# Shaping a minibinder against a SprT-like protein

The target, a SprT-like domain-containing protein from Eubacteriales: MKGSHIQKTLEDKVKRLAKEMFDWEMNKPVLISNRMKRTLGQYVWIINQDTKRPELVRFQFAAKLFRDGYSEEDIELVIKHELIHWYTDTIEGRPCHHNEIWKANCRRFGILDSRLVDLENNKNRQDYKWRYQCTNPKCGVIYNRYRRIPKNYVCGKCRGVLREHPLSSVVRPI

The starting binder, 63 residues long: MKIKIKFQFNGRPEMIHIFEDPDISDEDILEIISDFVEETDLNGIAGIVEKNGTKYEVYIYDF

The two are predicted to dock like this:
């Protein structure tokens, strides 16, 4: 399937599902990303702190959805997951993450928790390779990452300098 | 331009990214946040962005 055909097909699927599920004439960008190595879909929205108005920015989906043998049903499940985030947050007027309201909307629109678990289990599973520990002796918070991060990050708890350590390959994400 | 991105998971602090980039676009900032999501298994990351005193919150929900 050619790249321009994949993009058009994805846009059409997102718009069709948005219309079917929510009577929504969705008009925001839909991106295909080669940078999404772990996640299959992302919903991106902004709250301007001065105005308190939420704004949907875009949906984006991993290019691997179209390379790695995912079924049409699985691709639509990923799209529905992100659309339900939009719907839930829009109705509630606040970010709901994966709370009970979001879960109830998933059930209302026929998204089964067991199917979502199956898709998550099919993601690439990698061990963390790097540990960053806050050097403040009164803090000591630890962050694990798959890849090295730039040096201009600091501890979120105390703003202390982080010490980088390579990890053995046995630390699994939770 | 001074940029500060305070990452959070369910209101709990994660790392803070502090840097200067006079030519950075909002799209570049969104890509930084998306890349941060890719580097951890935490679900539902928020980034509180401060760009020259202007603040906004970015939410990325992943699957």
């Amino acid at each position: 399937m050619k790249g321009s055909h994949i993009q058009k097909t994805l846009e059409d699927k997102v718009k069709r599902l948005a219309k079917e599920m929510f009577d929504w004439e969705m008009n925001k960008p839909v991106l295909i990303s080669n940078r999404m190595k772990r996640t299959l879909g992302q919903y991106v929205w902004i709250i301007n702190q001065d105005t308190k108005r939420p704004e949907l920015v875009r949906f984006q989906f991993a290019a691997k959805l179209f390379r790695d043998g995912y079924s049409e049903e699985d691709i639509e499940l990923v799209i529905k997951h992100e659309l339900i985030h939009w719907y839930t947050d829009t109705i509630e007027g606040r970010p709901c993450h994966h709370n009970e309201i979001w879960k109830a909307n998933c059930r209302r629109f026929g998204i089964l928790d067991s199917r979502l678990v199956d898709l998550e289990n099919n993601k690439n599973r990698q061990d963390y390779k790097w540990r960053y520990q806050c050097t403040n002796p009164k803090c000591g918070v630890i962050y694990n990452r798959y890849r090295r991060i730039p040096k201009n990050y600091v501890c979120g708890k105390c703003r202390g300098v982080l010490r980088e350590h390579p990890l053995s390959s046995v630390v699994r994400p939770i | 331009m001074k940029i500060k991105i305070k990452f959070q998971f369910n209101g709990r602090p994660e790392m803070i990214h502090i840097f200067e980039d006079p030519d950075i676009s909002d799209e570049d900032i969104l890509e930084i946040i998306s890349d941060f999501v890719e580097e951890t298994d935490l679900n539902g990351i928020a980034g509180i962005v401060e760009k020259n005193g202007t603040k906004y919150e970015v939410y990325i929900y992943d699957f």

The site spanned two exposed strand edges on the target, around Tyr43 and Val154, each paired with a binder strand. The binder's helix lay against a basic surface including Arg35, Arg38, Arg58 and Arg147. All structures and binding effects here were computed, and none was measured. Each trial was compared with the baseline, the best design up to that point.

## The strand edges and the helix

Trial 1 combined H17R and E27D. The binder's His17 hydrogen-bonded to the target's Asn152 and Tyr153, and its Glu27 formed a salt bridge with Arg58. The pair was expected to enhance affinity and became the baseline. Asp27 kept the bridge, while Arg17 extended its packing to the target's Pro150, a possible source of the gain.

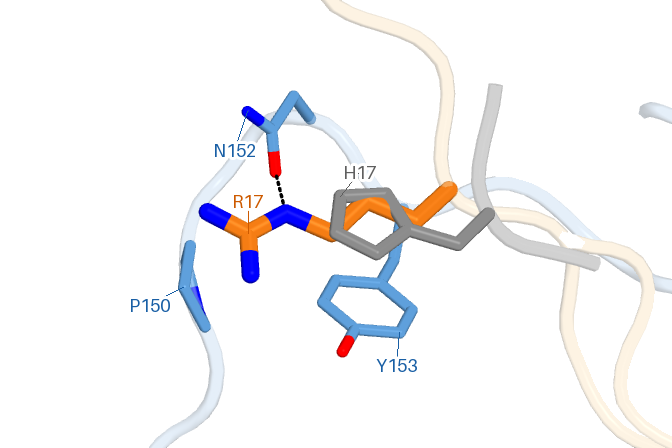
H17R beside the target's Pro150, Asn152 and Tyr153, with the old side chain gray, the new one orange and target residues blue. These views use one predicted model apiece and draw its polar contacts as dashes; the text goes by what most predictions agree on, which may be fewer bonds.

Trial 2 made F36W, E39D, L42V and Y61F. On the target, Phe36 touched Arg145 and Tyr153, Glu39 bridged to Arg147, and Tyr61 hydrogen-bonded to Asp89 and the His97 backbone; Leu42 had no lasting partner. Expected affinity fell. Phe61 kept most of its packing but, lacking a hydroxyl, lost both side-chain hydrogen bonds, one plausible cost among these swaps.

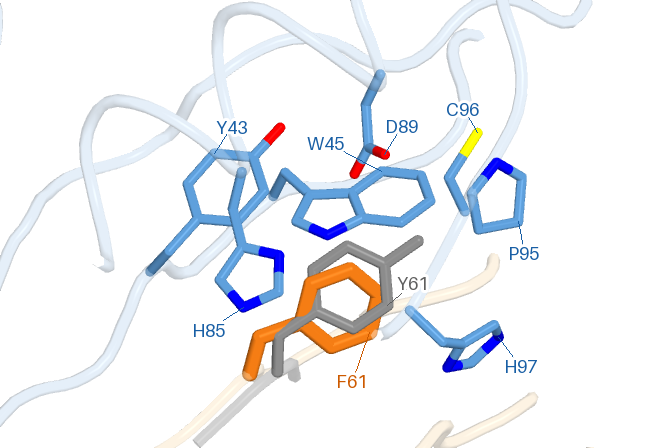
Y61F among the target's Tyr43, Trp45, His85, Asp89 and His97.

Trial 3 brought E14D, E38L, Y59F and D62S. The binder's Glu14 and Asp62 paired with the target's Arg145 and Arg38, Tyr59 lay on Trp45, and Glu38 hydrogen-bonded to Gln42 and the backbone from Lys37 to Thr39. The set was expected to reduce affinity sharply. Both salt bridges and Glu38's hydrogen bonds vanished, and these losses probably added up.

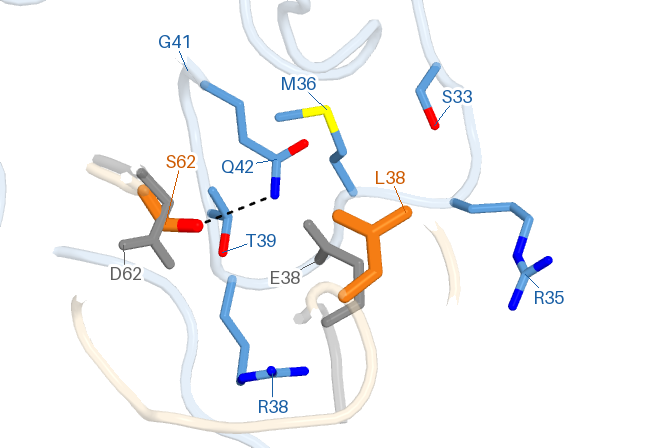
E38L and D62S near the target's Arg35, Met36, Arg38, Thr39 and Gln42.

Trial 4 changed only that loop-binding glutamate, with E38F. This too was expected to reduce affinity, though less steeply. The ring rested on the target's Arg35 and Met36 but could not accept hydrogen bonds from backbone NH groups, which apparently mattered in this baseline.

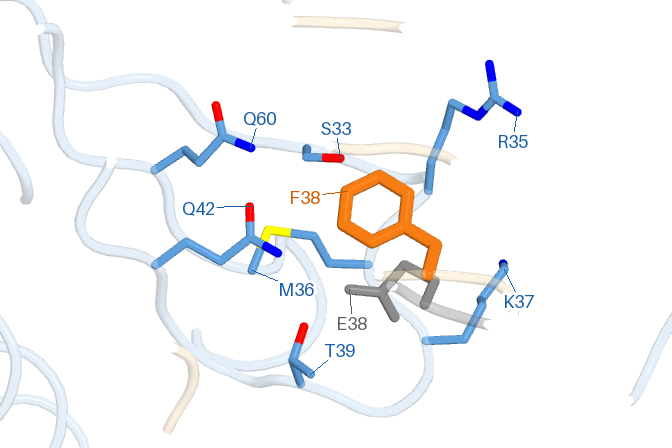
E38F beside the target's Arg35, Met36, Lys37 and Thr39.

Trial 5 joined F19L, E38T, E39R and Y59R. The binder's Phe19 only grazed the target's Asn152, while Glu38 held the Lys37 loop, Glu39 paired with Arg147 and Tyr59 covered Trp45 and Ile47. The expected result was reduced affinity. Thr38 lost the loop, and Arg39 put positive charge beside the target's Arg147, likely trading attraction for repulsion.

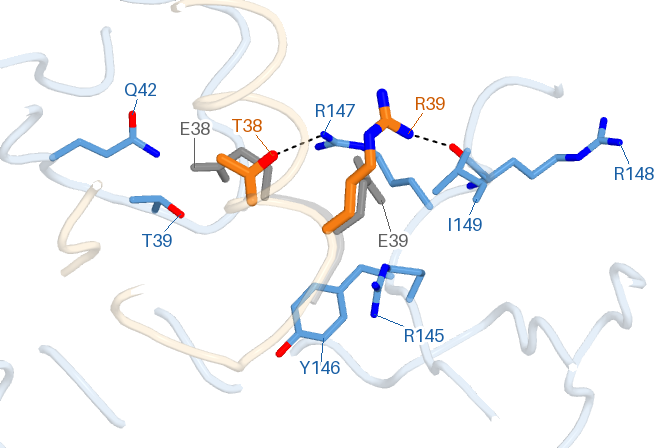
E38T and E39R with the target's Thr39, Gln42, Arg145 and Arg147.

Trial 6 was L30E, replacing a leucine that leaned on the target's Arg58. Expected affinity dropped steeply, and no reliable complex was predicted. An acid near arginine sounds attractive, but this position may need a nonpolar side chain to pack against the arginine's carbon stem.

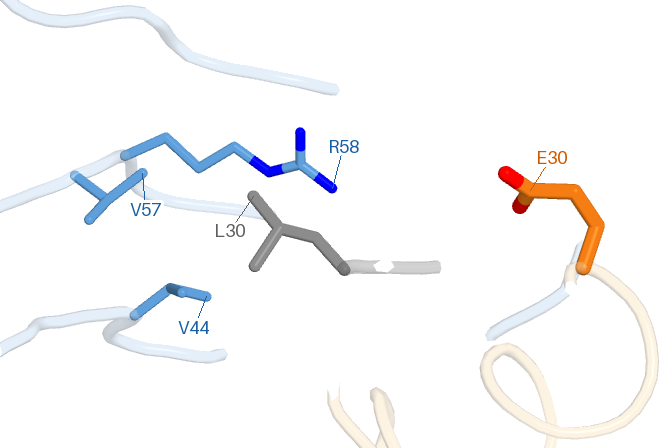
L30E, overlaid on the baseline's pose, near the target's Val44, Val57 and Arg58.

## The polar loops and the binder's C-terminus

Trial 7 made E38M, T40I, E57D and D62L. The binder's Glu38, Thr40 and Asp62 all had polar links to the target's Arg38, and Thr40 also bonded to Tyr128; Glu57 merely brushed the Trp45 strand. Together they were expected to reduce affinity greatly. The complex could not be placed with confidence, perhaps because several polar groups went at once.

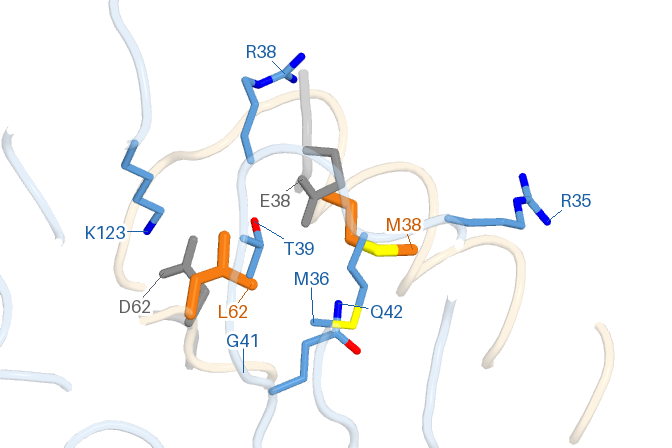
E38M and D62L near the target's Met36, Arg38, Thr39 and Lys123.

Trial 8 tested D41N, where the aspartate hydrogen-bonded to the target's Tyr128. Expected affinity was essentially unchanged, so the baseline stood. Asparagine kept the same bonds, suggesting that charge was dispensable for this contact.

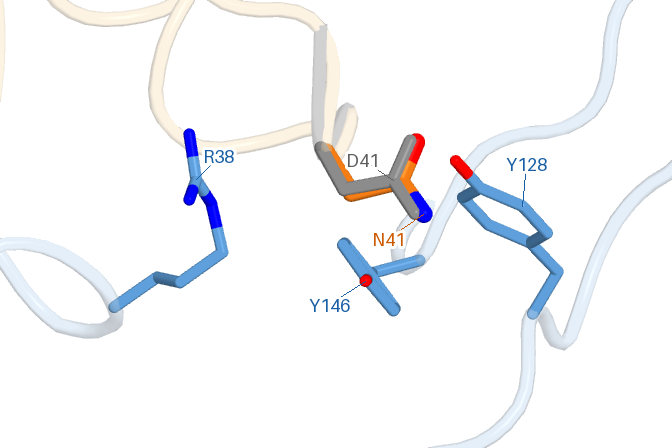
D41N with the target's Arg38, Tyr128 and Tyr146.

Trial 9 combined M15W, R17Q, L42Y and F63H. Met15 nestled among the target's Tyr132, Tyr143, Ile149 and Leu162, and Phe63 among its Leu40, Val78, Leu116 and Leu119. The binder's Arg17 bonded to Asn152, and its Leu42 had no regular contact. A large reduction in affinity was expected, with no dependable binding arrangement. Crowding one hydrophobic pocket or making the other more polar could explain it.

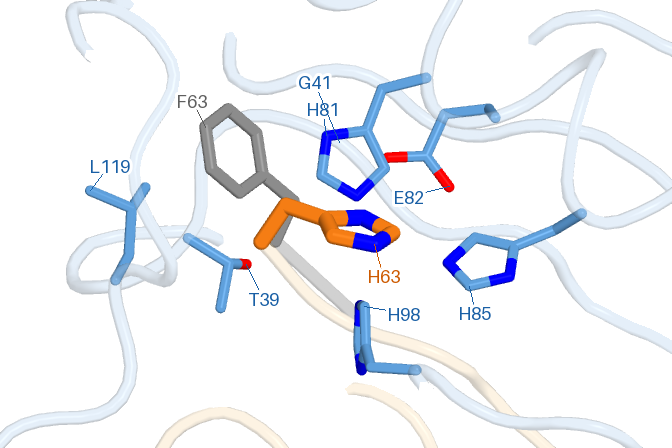
F63H near the target's His81, Glu82, His85 and Leu119.

Trial 10 paired T40V, at the threonine bonded to the target's Tyr128, with F63W in the Val78 pocket. The swaps were expected to reduce affinity. Val40 gave up its hydrogen bonds and touched the target's Arg145, while Trp63 traded packing on Leu40 for Leu77. Either the missing hydroxyl or the larger ring may have been responsible.

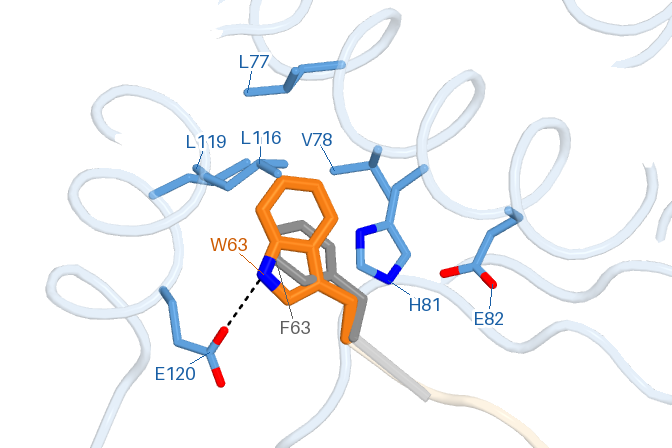
F63W among the target's Leu77, Val78, His81, Leu116 and Leu119.

## Along the target's Tyr153 strand

Trial 11 made P13I, E14Y, R17H and V58I. On the target, Pro13 touched Gly156 and Lys157, Glu14 bridged to Arg145, Arg17 reached Pro150, and Val58 skimmed the Trp45 strand. Affinity was expected to decline. Ile58 gained packing on the target's Ile46, apparently too little to offset the lost contacts with Lys157, Arg145 and Pro150.

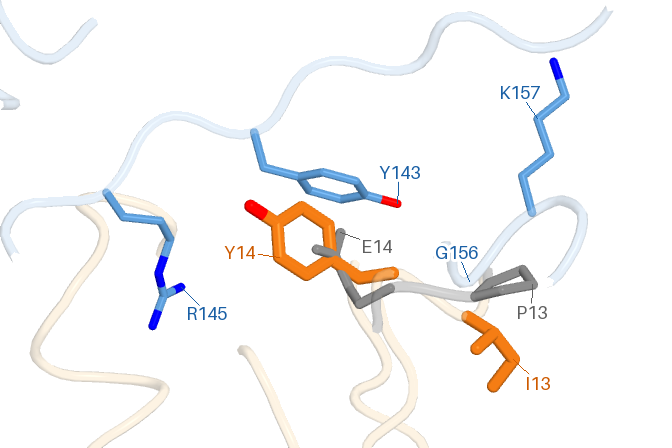
E14Y and P13I beside the target's Tyr143, Arg145, Gly156 and Lys157.

Trial 12 tried R17Y and L42S, replacing the arginine bonded to the target's Asn152 and a leucine with no stable partner. Again the expectation was reduced affinity. Tyr17 preserved the packing but not the hydrogen bond, which may have contributed; Ser42 scarcely reached the target.

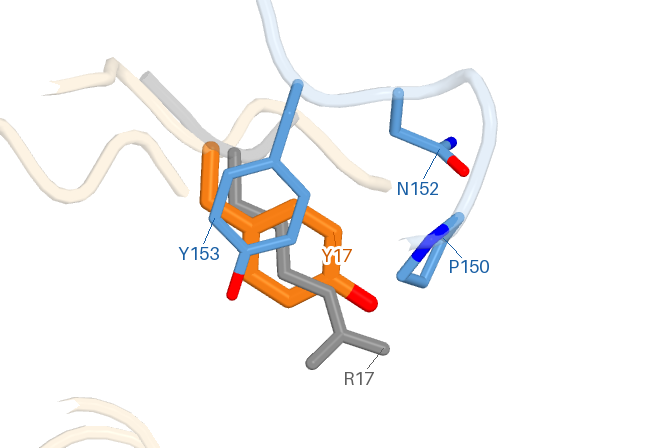
R17Y against the target's Pro150, Asn152 and Tyr153.

## The histidine loop and the Gln42 surface

Trial 13 introduced G44E at a glycine that made no consistent target contact. It was expected to enhance affinity substantially and became the baseline. Glu44 packed against and hydrogen-bonded to the target's His97, and the binder's neighboring Asn43 now touched His98. The likely benefit was a new foothold on this loop, whose histidines can donate hydrogen bonds to a carboxylate.

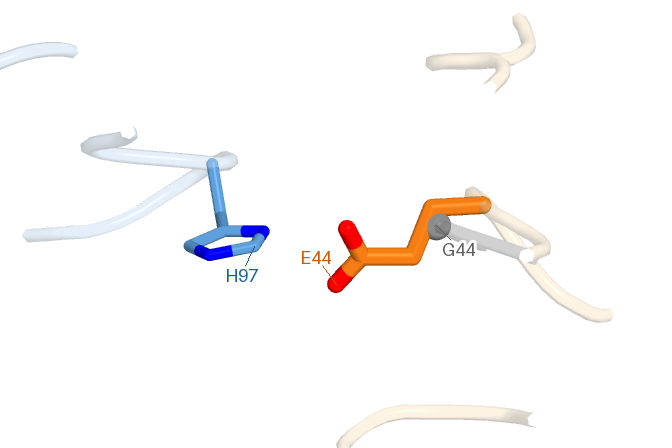
G44E next to the target's His97.

Trial 14 was D62I, removing an aspartate that bridged to the target's Arg38 and bonded to Thr39 and Gln42. Little change in affinity was expected, and the swap was not kept. Ile62 retained only the packing on Thr39, so those polar contacts seemed expendable here.

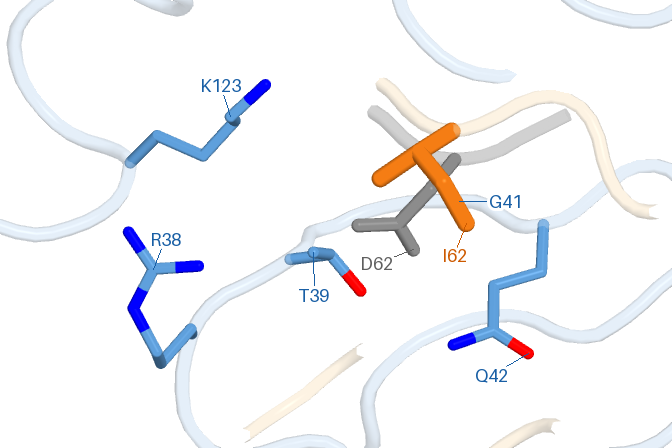
D62I near the target's Arg38, Thr39, Gln42 and Lys123.

Trial 15 applied S34K to a serine hydrogen-bonded to the target's Gln42. This was expected to reduce affinity severely, and no convincing complex emerged. Lysine was probably too long for the space, and its charge ill suited to the target's nearby Arg35 and Arg58.

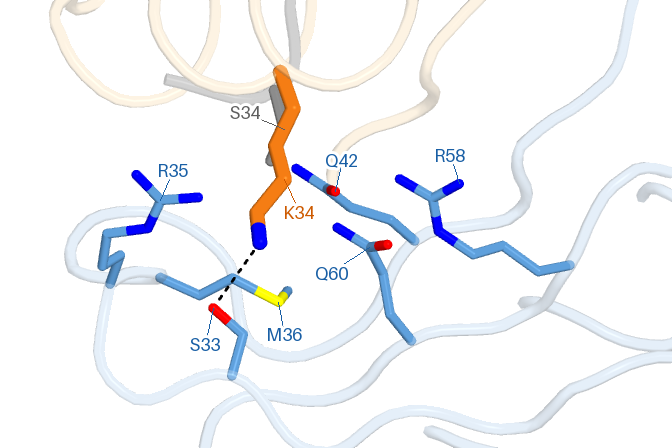
S34K among the target's Arg35, Gln42, Arg58 and Gln60.

## The arginine-rich surface and the strand beside it

Trial 16 combined L30I, E39D, N43D and Y59N. The old residues touched the target's Arg58, Arg147, His98 and Trp45, respectively. Enhanced affinity was expected, and all four swaps entered the baseline. Ile30 added packing on the target's Val44, Asp39 bridged to both Arg145 and Arg147, Asp43 kept His98, and Asn59 kept the strand pairing. The double bridge may have helped, but E39D also appeared in trial 2's setback and was never tested alone.

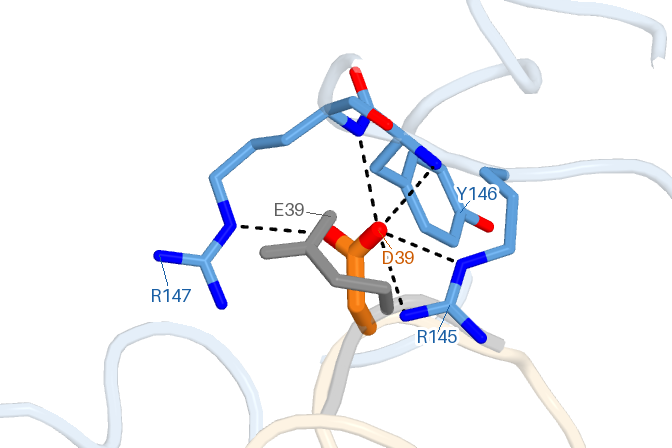
E39D with the target's Arg145, Tyr146 and Arg147.

Trial 17 paired S34A and E38V. Ser34 bonded to the target's Gln42 and Gln60, while Glu38 held the Lys37 loop and now bridged to Arg147. Expected affinity stayed about level, leaving the baseline in place. Both side chains' polar contacts disappeared, and Val38 touched only the target's Met36. Small size seemed sufficient at binder position 34, but the contacts did not explain why losing Glu38 was now tolerated.

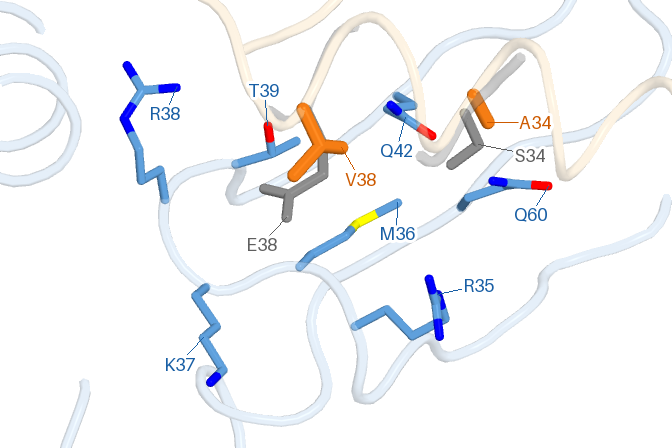
E38V and S34A near the target's Met36, Lys37, Gln42 and Gln60.

Trial 18 made M15V and D41Y. Met15 filled its pocket by the target's Tyr143, and Asp41 now bridged to Arg38 as well as touching Tyr128 and Tyr146. These swaps were expected to reduce affinity. Tyr41 reached the target's Asn124 and Gln126 but lost the bridge, while Val15 touched only Tyr143 and Tyr153, probably leaving the pocket underfilled.

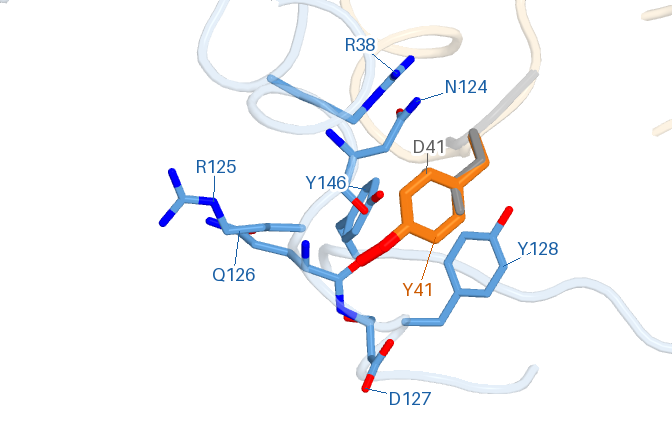
D41Y among the target's Arg38, Asn124, Gln126, Tyr128 and Tyr146.

Trial 19 tested V58F and I60E. Val58 lightly touched the target's Trp45 strand, and Ile60 packed on its Gln42 and Val44. Expected affinity plunged, with no trustworthy placement of the binder. Burying a charge against Val44 was one likely problem, and the added ring may have been another.

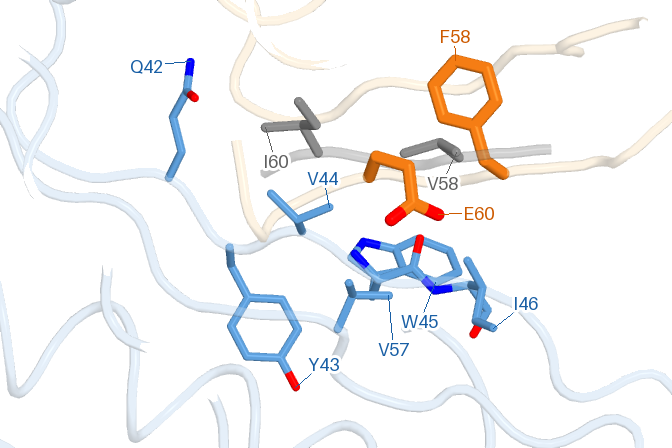
I60E and V58F, overlaid on the baseline's pose, along the target's strand from Gln42 to Ile46.

## What this target wants

The best design came from trial 16 and carried H17R, E27D, L30I, E39D, N43D, G44E and Y59N. Its interface was confidently predicted, and it was expected to enhance affinity greatly over the start.

Its sequence: MKIKIKFQFNGRPEMIRIFEDPDISDDDIIEIISDFVEDTDLDEIAGIVEKNGTKYEVNIYDF

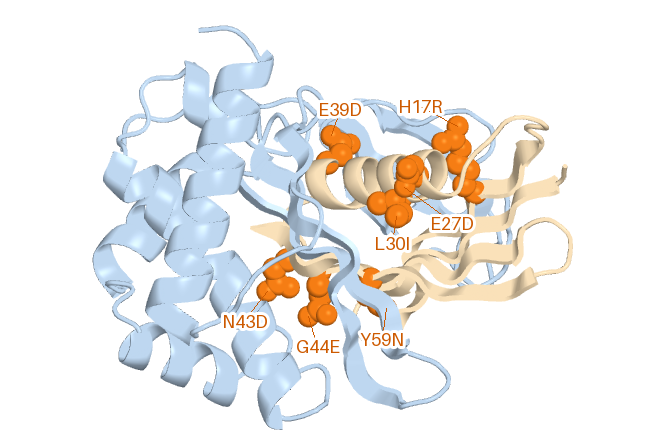
The final complex, with the target pale blue, the binder pale orange and side chains that differ from the start as orange spheres.

The predictions favored a binder that paired with both strand edges and kept fitted hydrophobic side chains: Met15 and Phe63 in their pockets, leucine or isoleucine at position 30, and Ile60 against the target's Val44. Tyr61 and Arg17 supplied packing together with hydrogen bonds. Apart from position 30, this evidence came from combined swaps.

The clearest single gain was the binder's Glu44, reaching the target's His97. Acids at binder positions 27 and 39 suited the target's arginines, and position 34 favored a small residue. Glu38 mattered in an earlier baseline but could later give way to valine alongside Ala34, while Asn41 and Ile62 were each tolerated.

The predictions argued against glutamate at binder position 30, lysine at 34 and phenylalanine at 38. Less directly, they discouraged charge at 60, positive charge at 39, and resizing the pocket residues at 15 and 63.